The target is a DUF4180 domain-containing protein from Deinococcus.

Target sequence: MIQPPAIYTVTDPGFRLAGEQEVLTLVSLSWETQIDRFLLPGSALPPEFFDLSSGLVGVLTQKLSNYRLRVAAVHPDQPAWSSPFQDFAAESRRGRTFGLFADTASAETWLLG

Starting minibinder sequence: NNPPEPFSEEEMKEIIEELKEEIKEKGGLNPFEIMRYLVEKFGSHSEYDEQKLEILRELYEFQ

Here is the predicted structure of the unmutated complex.
Amino acid sequence: MIQPPAIYTVTDPGFRLAGEQEVLTLVSLSWETQIDRFLLPGSALPPEFFDLSSGLVGVLTQKLSNYRLRVAAVHPDQPAWSSPFQDFAAESRRGRTFGLFADTASAETWLLG
Amino acid sequence: NNPPEPFSEEEMKEIIEELKEEIKEKGGLNPFEIMRYLVEKFGSHSEYDEQKLEILRELYEFQ
Repeated sequence: MIQPPAIYTVTDPGFRLAGEQEVLTLVSLSWETQIDRFLLPGSALPPEFFDLSSGLVGVLTQKLSNYRLRVAAVHPDQPAWSSPFQDFAAESRRGRTFGLFADTASAETWLLG
Repeated sequence: NNPPEPFSEEEMKEIIEELKEEIKEKGGLNPFEIMRYLVEKFGSHSEYDEQKLEILRELYEFQ
């Protein structure tokens, strides 16, 4: 261990993790920067992400895992998500692929751990 | 053991050349812009993932 891994903070206000193809964009950024840890704003998560019946979250997290990317999103408002989505969010924070957090400090700690 | 190719070799060359011309015209394209072009042109099917990544890598090296 010589230095901690860096975090790529996505600042493009138009970026939406709306489908599998946006994961490939992150893969390409990872090649360019040599960073595999990404921090997203909550605005990057479309409404379908929070509806487990849409299937979007499962597809996205599987593809992130396949490409060994780690992604955290900061959603400070914590809307009234469904009970199944709350369970998903809690379980995903215990893993290493995707985490949803109320604040940046928590997200960065999780990305670097 | 060889998965089917979603795009022909000729189609791959055409896509790459179109994007190179766009890069020259605009002075560069970032990965977000390139992926948008690829999705608009060829859709979001996962069997294109490796070919789309090949295009992204080649255009990154071109730029």

All structures and binding effects here come from computation, not from experiment.

The first round sets H45Y/K52Y against the starting design, and its predicted binding is inferior. The swaps put tyrosines in a binder loop and in helix 3. Neither design settles into a reliable position on the target, so contacts cannot explain the difference.

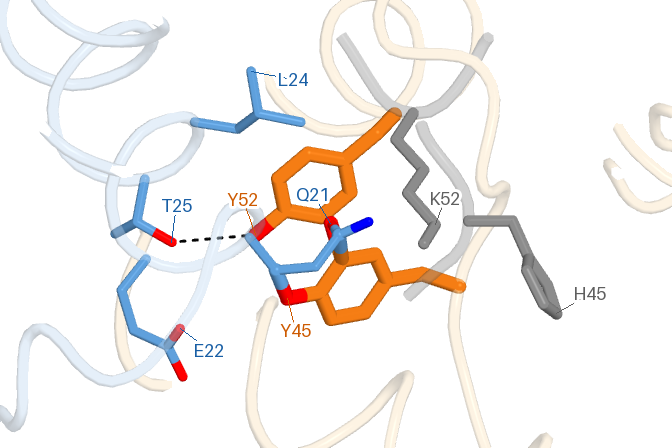
H45Y and K52Y near target Gln21, Glu22, Leu24 and Thr25, with old side chains gray, new ones orange and target residues blue. Here and below, any dashes link polar atoms that lie close in one sampled model; the description keeps to bonds found in a majority of the models.

Per the model, M35E/D49Q/R57K probably impairs recognition of the target. It adds a charge to the binder's helix 2, removes one from helix 3 and exchanges one basic residue for another. Placement is again uncertain, and the starting design stays.

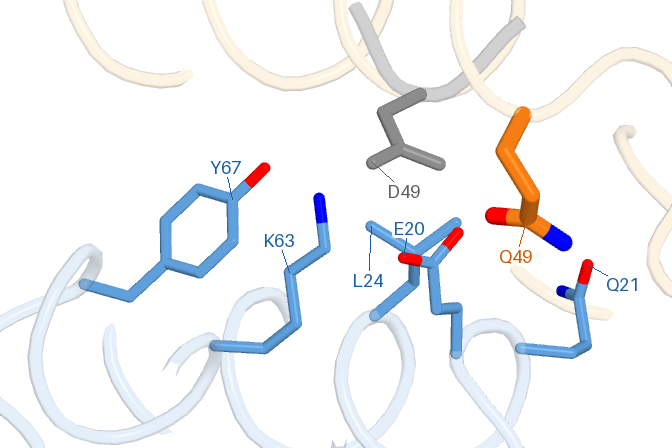
D49Q with target Glu20, Gln21, Leu24, Lys63 and Tyr67.

K52Y/L56Y likely makes a tighter binder than the starting design, and a defined interface appears. Binder Tyr52 rests against target Gln21 and Leu24. One helical turn along, binder Tyr56 lies against target Ser28 and Trp31 and hydrogen-bonds to Glu32. Tyrosine plausibly suits this mixed surface because its ring covers nonpolar atoms while its hydroxyl can reach a polar partner. K52Y brought no gain alongside H45Y, which hints that Tyr56 matters, though neither swap is tested alone. Both carry forward.

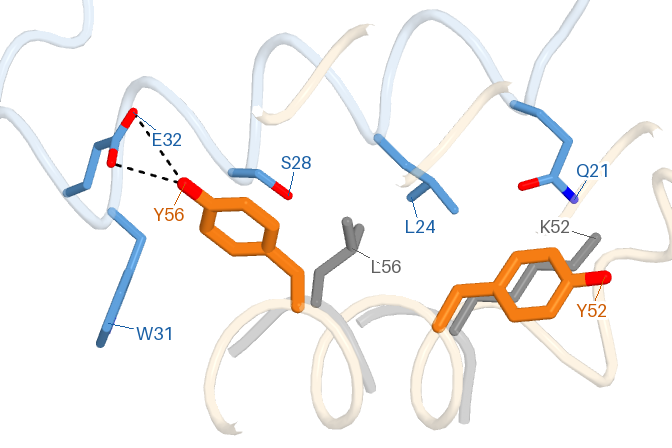
K52Y and L56Y with target Gln21, Leu24, Ser28, Trp31 and Glu32.

Our model suggests that F32L/M35L hinders recognition. Binder Phe32 had spread across target Val10, Asp12, Phe15, Thr25 and Leu29, whereas Leu32 only grazes Ser28. Binder position 35 moves from target Leu24 and Thr25 to Leu24, Val27 and Trp31. The binder sits differently, so these conservative helix 2 swaps seem to act together on its placement. Both are dropped.

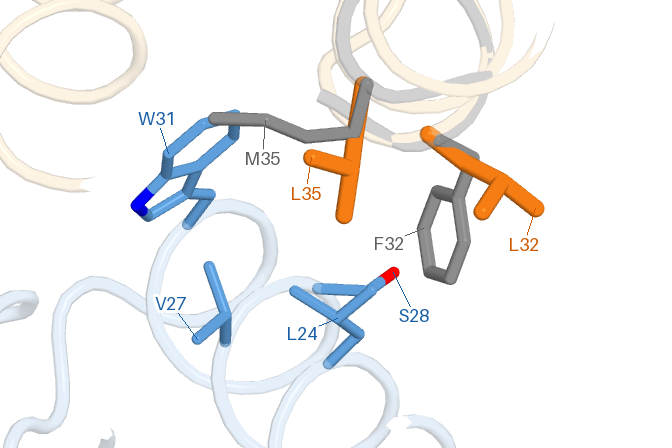
F32L and M35L with target Leu24, Val27, Ser28 and Trp31, the old binder overlaid on the new pose.

P31H/M35Y/R57L presumably leaves binding far inferior to that of the best design so far. Binder Pro31 had touched target Ser28 and Leu29, Met35 had met Leu24 and Thr25, and Arg57 had lain against Trp31. The variant has no dependable placement. Two bulky rings may crowd the helix 2 face, though losing the long arginine could also contribute.

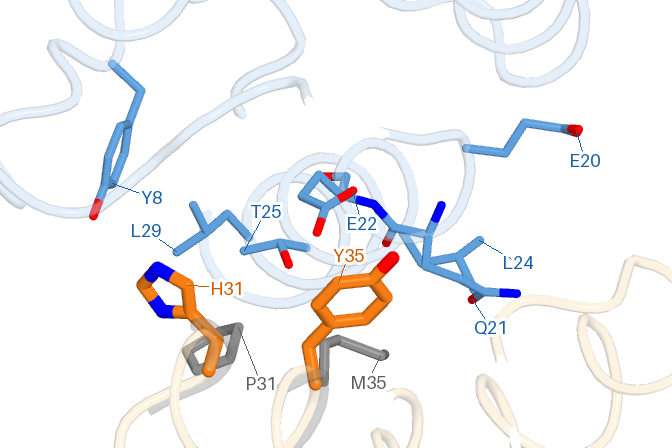
P31H and M35Y overlaid on the earlier pose, with target residues including Leu24, Thr25 and Leu29.

Next comes M35V/S46P, and the predicted verdict is a gain. Binder Val35 keeps methionine's contacts with target Leu24 and Thr25 using a shorter, less flexible side chain. Binder Ser46 had only brushed target Glu20, Gln21 and Lys63, while Pro46 sits against Glu20. Proline is often comfortable at the start of a helix and may steady helix 3. The credit cannot be divided, and both swaps are kept.

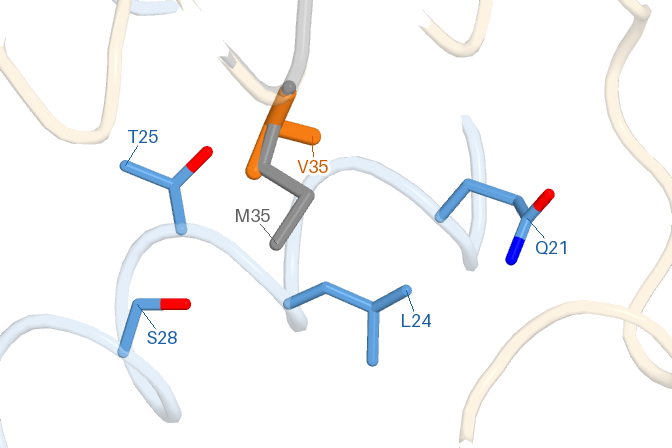
M35V with target Gln21, Leu24, Thr25 and Ser28.

When P6K/E22Y/H45Y is set against the best design so far, its computed binding is far inferior. Binder Pro6, in a loop, and Glu22, in helix 1, had no lasting target contact, while His45 made a backbone hydrogen bond to target Gln21. The variant cannot be placed reliably, and the old contacts say little about why.

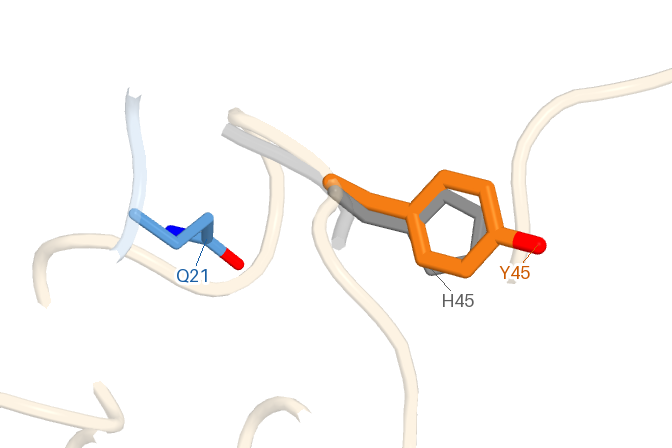
H45Y overlaid on the earlier pose, beside target Gln21.

According to the model, I23V/H45Y/E61K probably impairs recognition. Binder Tyr45 lacks the backbone hydrogen bond that His45 made to target Gln21. Binder positions 23 and 61 have no consistent target contact before or after. The lost bond may count, but so may the charge reversal on helix 3.

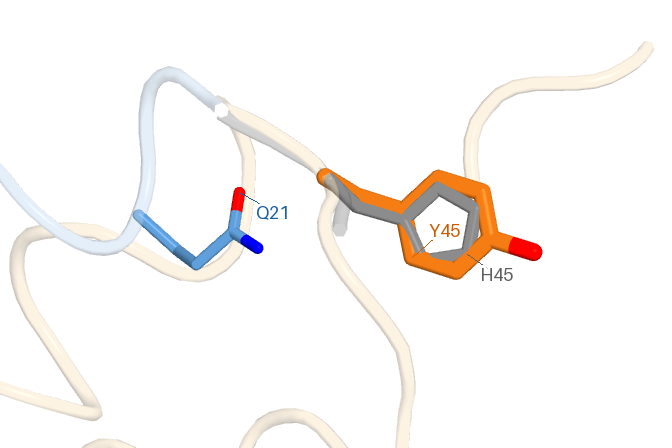
H45Y beside target Gln21.

H45Q/D49L/L53F likely makes a much looser binder, with no well-defined placement. Besides altering position 45, it changes two central residues of helix 3. Binder Asp49 had hydrogen-bonded to target Gln21, touched Leu24 and formed a salt bridge with Lys63. Leucine can supply neither polar interaction. Binder Leu53 had nestled among target Leu24, Val27 and Tyr67, where phenylalanine may be too large.

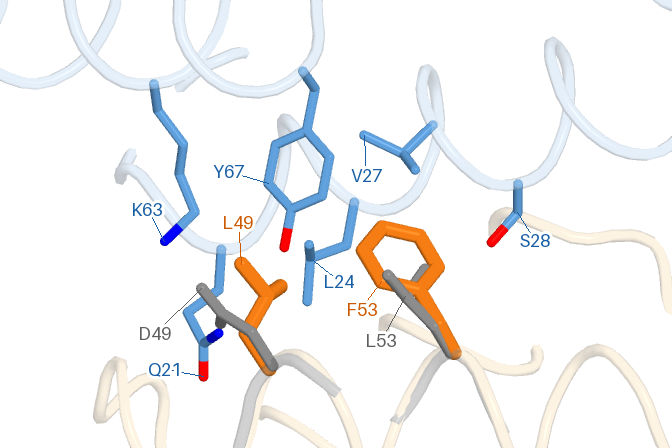
D49L and L53F overlaid on the earlier pose, with target Gln21, Leu24, Val27, Lys63 and Tyr67.

The model suggests that P6K/H45Y greatly hinders recognition. Reliable placement disappears, as it did when E22Y accompanied this pair, so that collapse did not require E22Y. Since another Tyr45 variant stayed in place, suspicion falls on P6K. Binder Pro6 has no steady target contact, so any role is probably indirect, perhaps in restraining its loop.

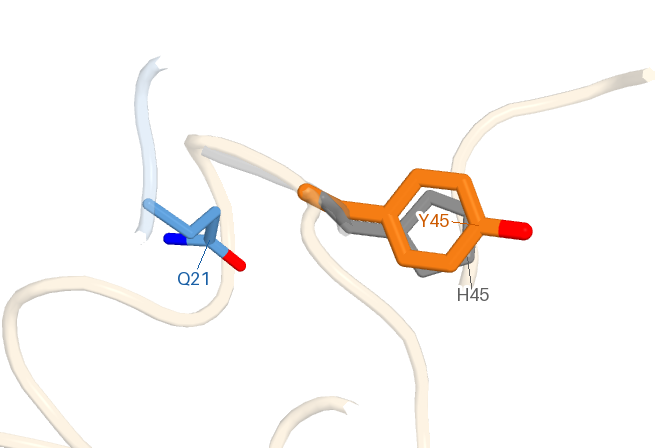
H45Y beside target Gln21, overlaid on the earlier pose.

V35Q/R36L/H45R presumably makes binding far inferior, and the variant's position is uncertain. Glutamine brings a polar amide to where binder Val35 met target Leu24 and Thr25. Leucine removes the charge of binder Arg36, which lightly touched target Asp12 and Gly14, and arginine adds one to the binder loop near target Gln21. Any of these could be responsible.

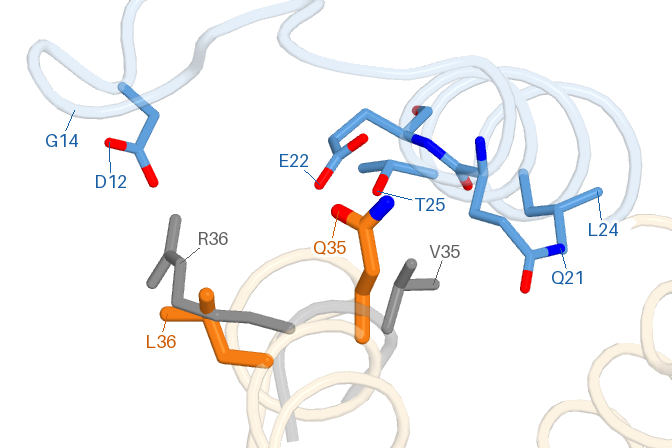
V35Q and R36L overlaid on the earlier pose, with target residues including Asp12, Gly14, Leu24 and Thr25.

For R36L/E50Q/R57G, the predicted verdict is a large loss, again without a trustworthy placement. Binder Glu50 had hydrogen-bonded to target Tyr67, and neutral glutamine is generally a weaker acceptor. Glycine removes the side chain that binder Arg57 laid against target Trp31 and may also destabilize helix 3. R36L recurs, but its own effect remains unknown.

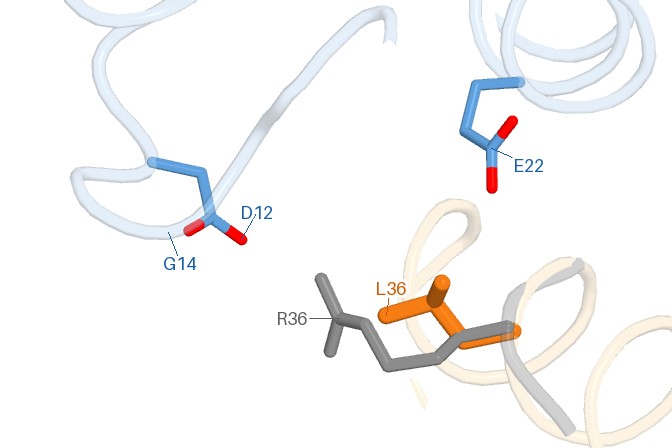
R36L overlaid on the earlier pose, with target Asp12, Gly14 and Glu22.

Compared with the best design so far, F32K/L53A/R57K has far inferior computed binding and no clear placement. Lysine puts a charge where binder Phe32 covered a largely nonpolar patch including target Val10, Phe15 and Leu29. Alanine is probably too short to replace binder Leu53 against target Leu24, Val27 and Tyr67. Binder Lys57 keeps the charge but lacks arginine's flat group, which suits a ring like target Trp31.

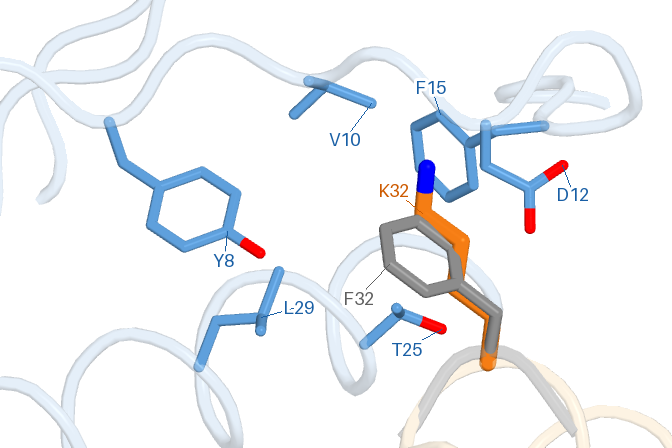
F32K overlaid on the earlier pose, with target residues including Val10, Phe15 and Leu29.

Per the model, P46S/D49G probably impairs recognition severely, leaving the binder's position unresolved. Serine replaces the proline that touched target Glu20, and glycine removes the side chain that engaged target Gln21, Leu24 and Lys63. An earlier design held its place with Ser46, so losing binder Asp49 is the likelier cause.

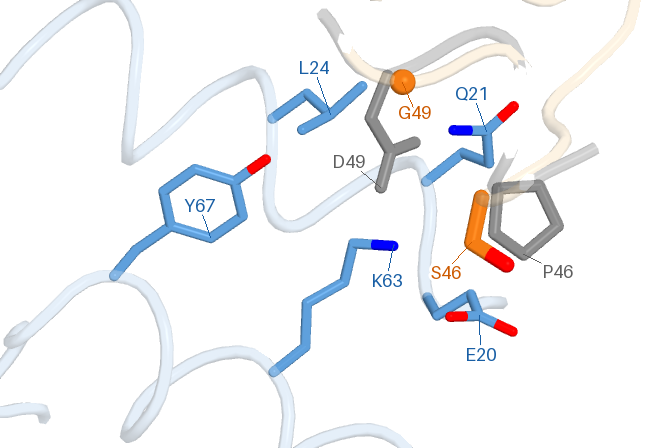
P46S and D49G overlaid on the earlier pose, with target Glu20, Gln21, Leu24, Lys63 and Tyr67.

E22Y/I23V/H45Y likely makes a tighter binder than the best design so far. None of the new side chains touches the target consistently. The binder even loses its backbone hydrogen bond to target Gln21 and the contact between its Pro31 and target Ser28, so contacts do not explain the gain. I23V/H45Y fared worse with E61K, which points to the third swap as the difference and suggests that the hydrogen bond is dispensable. All three swaps carry forward.

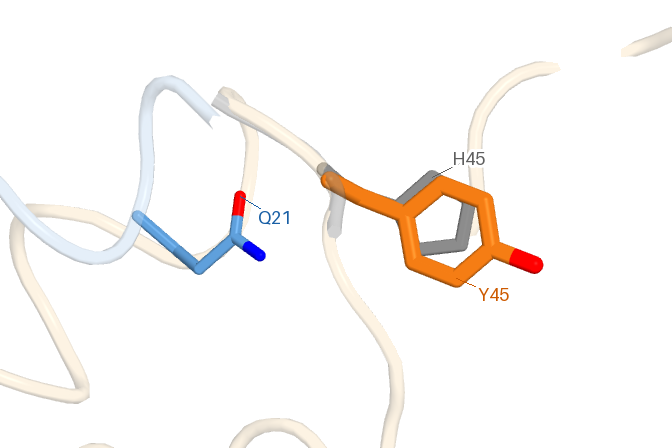
H45Y shown with target Gln21.

Our model suggests that P31V/F32L/E61I enhances recognition. Binder Val31 reaches target Thr25 as well as Leu29, which proline already touched. Binder Leu32 keeps only target Phe15 from phenylalanine's broad patch, and Ile61 gives up glutamate's faint contact with target Trp31. Meanwhile, binder Arg36 gains a hydrogen bond to the backbone of target Gly14. Helix 2 may be settling into a better fit. F32L was part of an earlier loss, so its value may depend on its neighbors. All three swaps are kept.

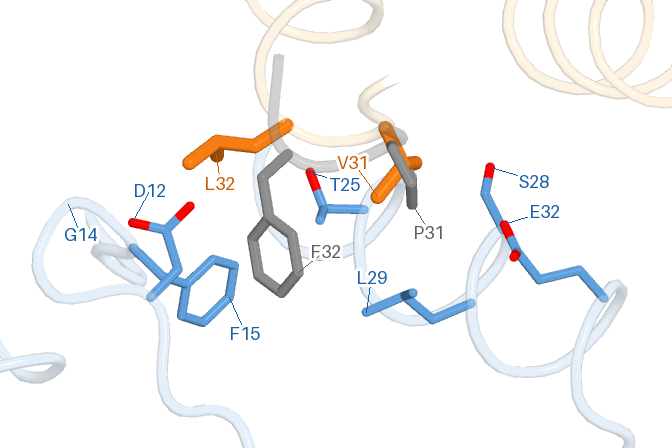
P31V and F32L with target residues including Gly14, Phe15, Thr25 and Leu29.

L32M/G43Q/R57W presumably makes binding far inferior, and the variant has no reliable placement. Flexible methionine replaces binder Leu32 against target Phe15, and bulky tryptophan replaces binder Arg57 against target Trp31. Binder Gly43 had no steady target contact, but its loop may need a backbone shape that glutamine disfavors. These explanations cannot be separated.

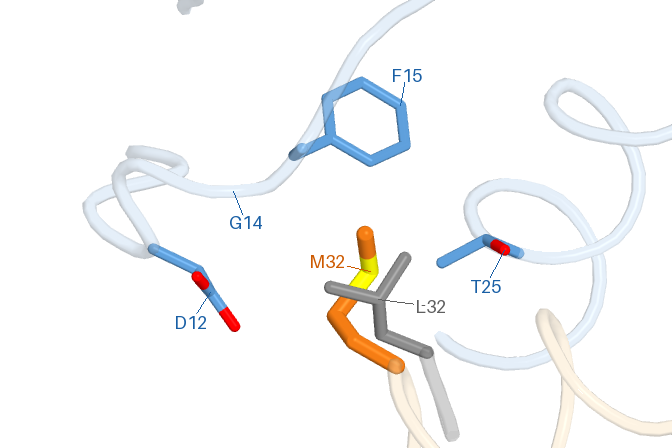
L32M overlaid on the earlier pose, with target Asp12, Gly14, Phe15 and Thr25.

The best design overall carries E22Y/I23V/P31V/F32L/M35V/H45Y/S46P/K52Y/L56Y/E61I. It is predicted to bind far better than the starting design, through a confidently modelled interface.

Final sequence: NNPPEPFSEEEMKEIIEELKEYVKEKGGLNVLEIVRYLVEKFGSYPEYDEQYLEIYRELYIFQ

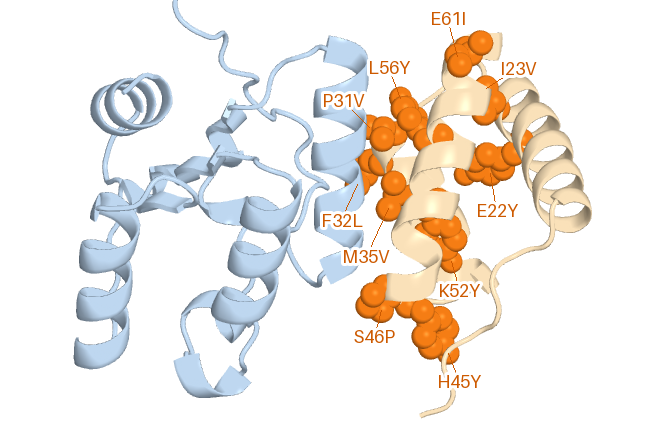
The whole final complex, with the target pale blue, the binder pale orange and side chains that differ from the start as orange spheres.

For this target, the predictions favor a binder that brings helices 2 and 3 against the surface around target Leu24. On helix 2 they favor compact nonpolar side chains: Val31 against target Thr25 and Leu29, Leu32 against Phe15, Val35 against Leu24 and Val39 against Gln21. Binder Arg36 adds a hydrogen bond to the target backbone at Gly14.

On helix 3 they favor acids at binder positions 49 and 50, paired with target Lys63 and Tyr67, and a medium-sized Leu53 among target Leu24, Val27 and Tyr67. Tyrosines cover the adjoining surface, with binder Tyr52 on target Leu24, Tyr56 on Ser28 and Glu32, and Tyr60 on Trp31 and Glu32. Binder Arg57 also lies against target Trp31.

The predictions disfavor replacing binder Asp49, Leu53, Arg57 or Pro6, placing a charge at position 32, and putting polar or bulky residues at position 35. Each of these warnings rests on swaps made in combination, so none is established for a single residue alone.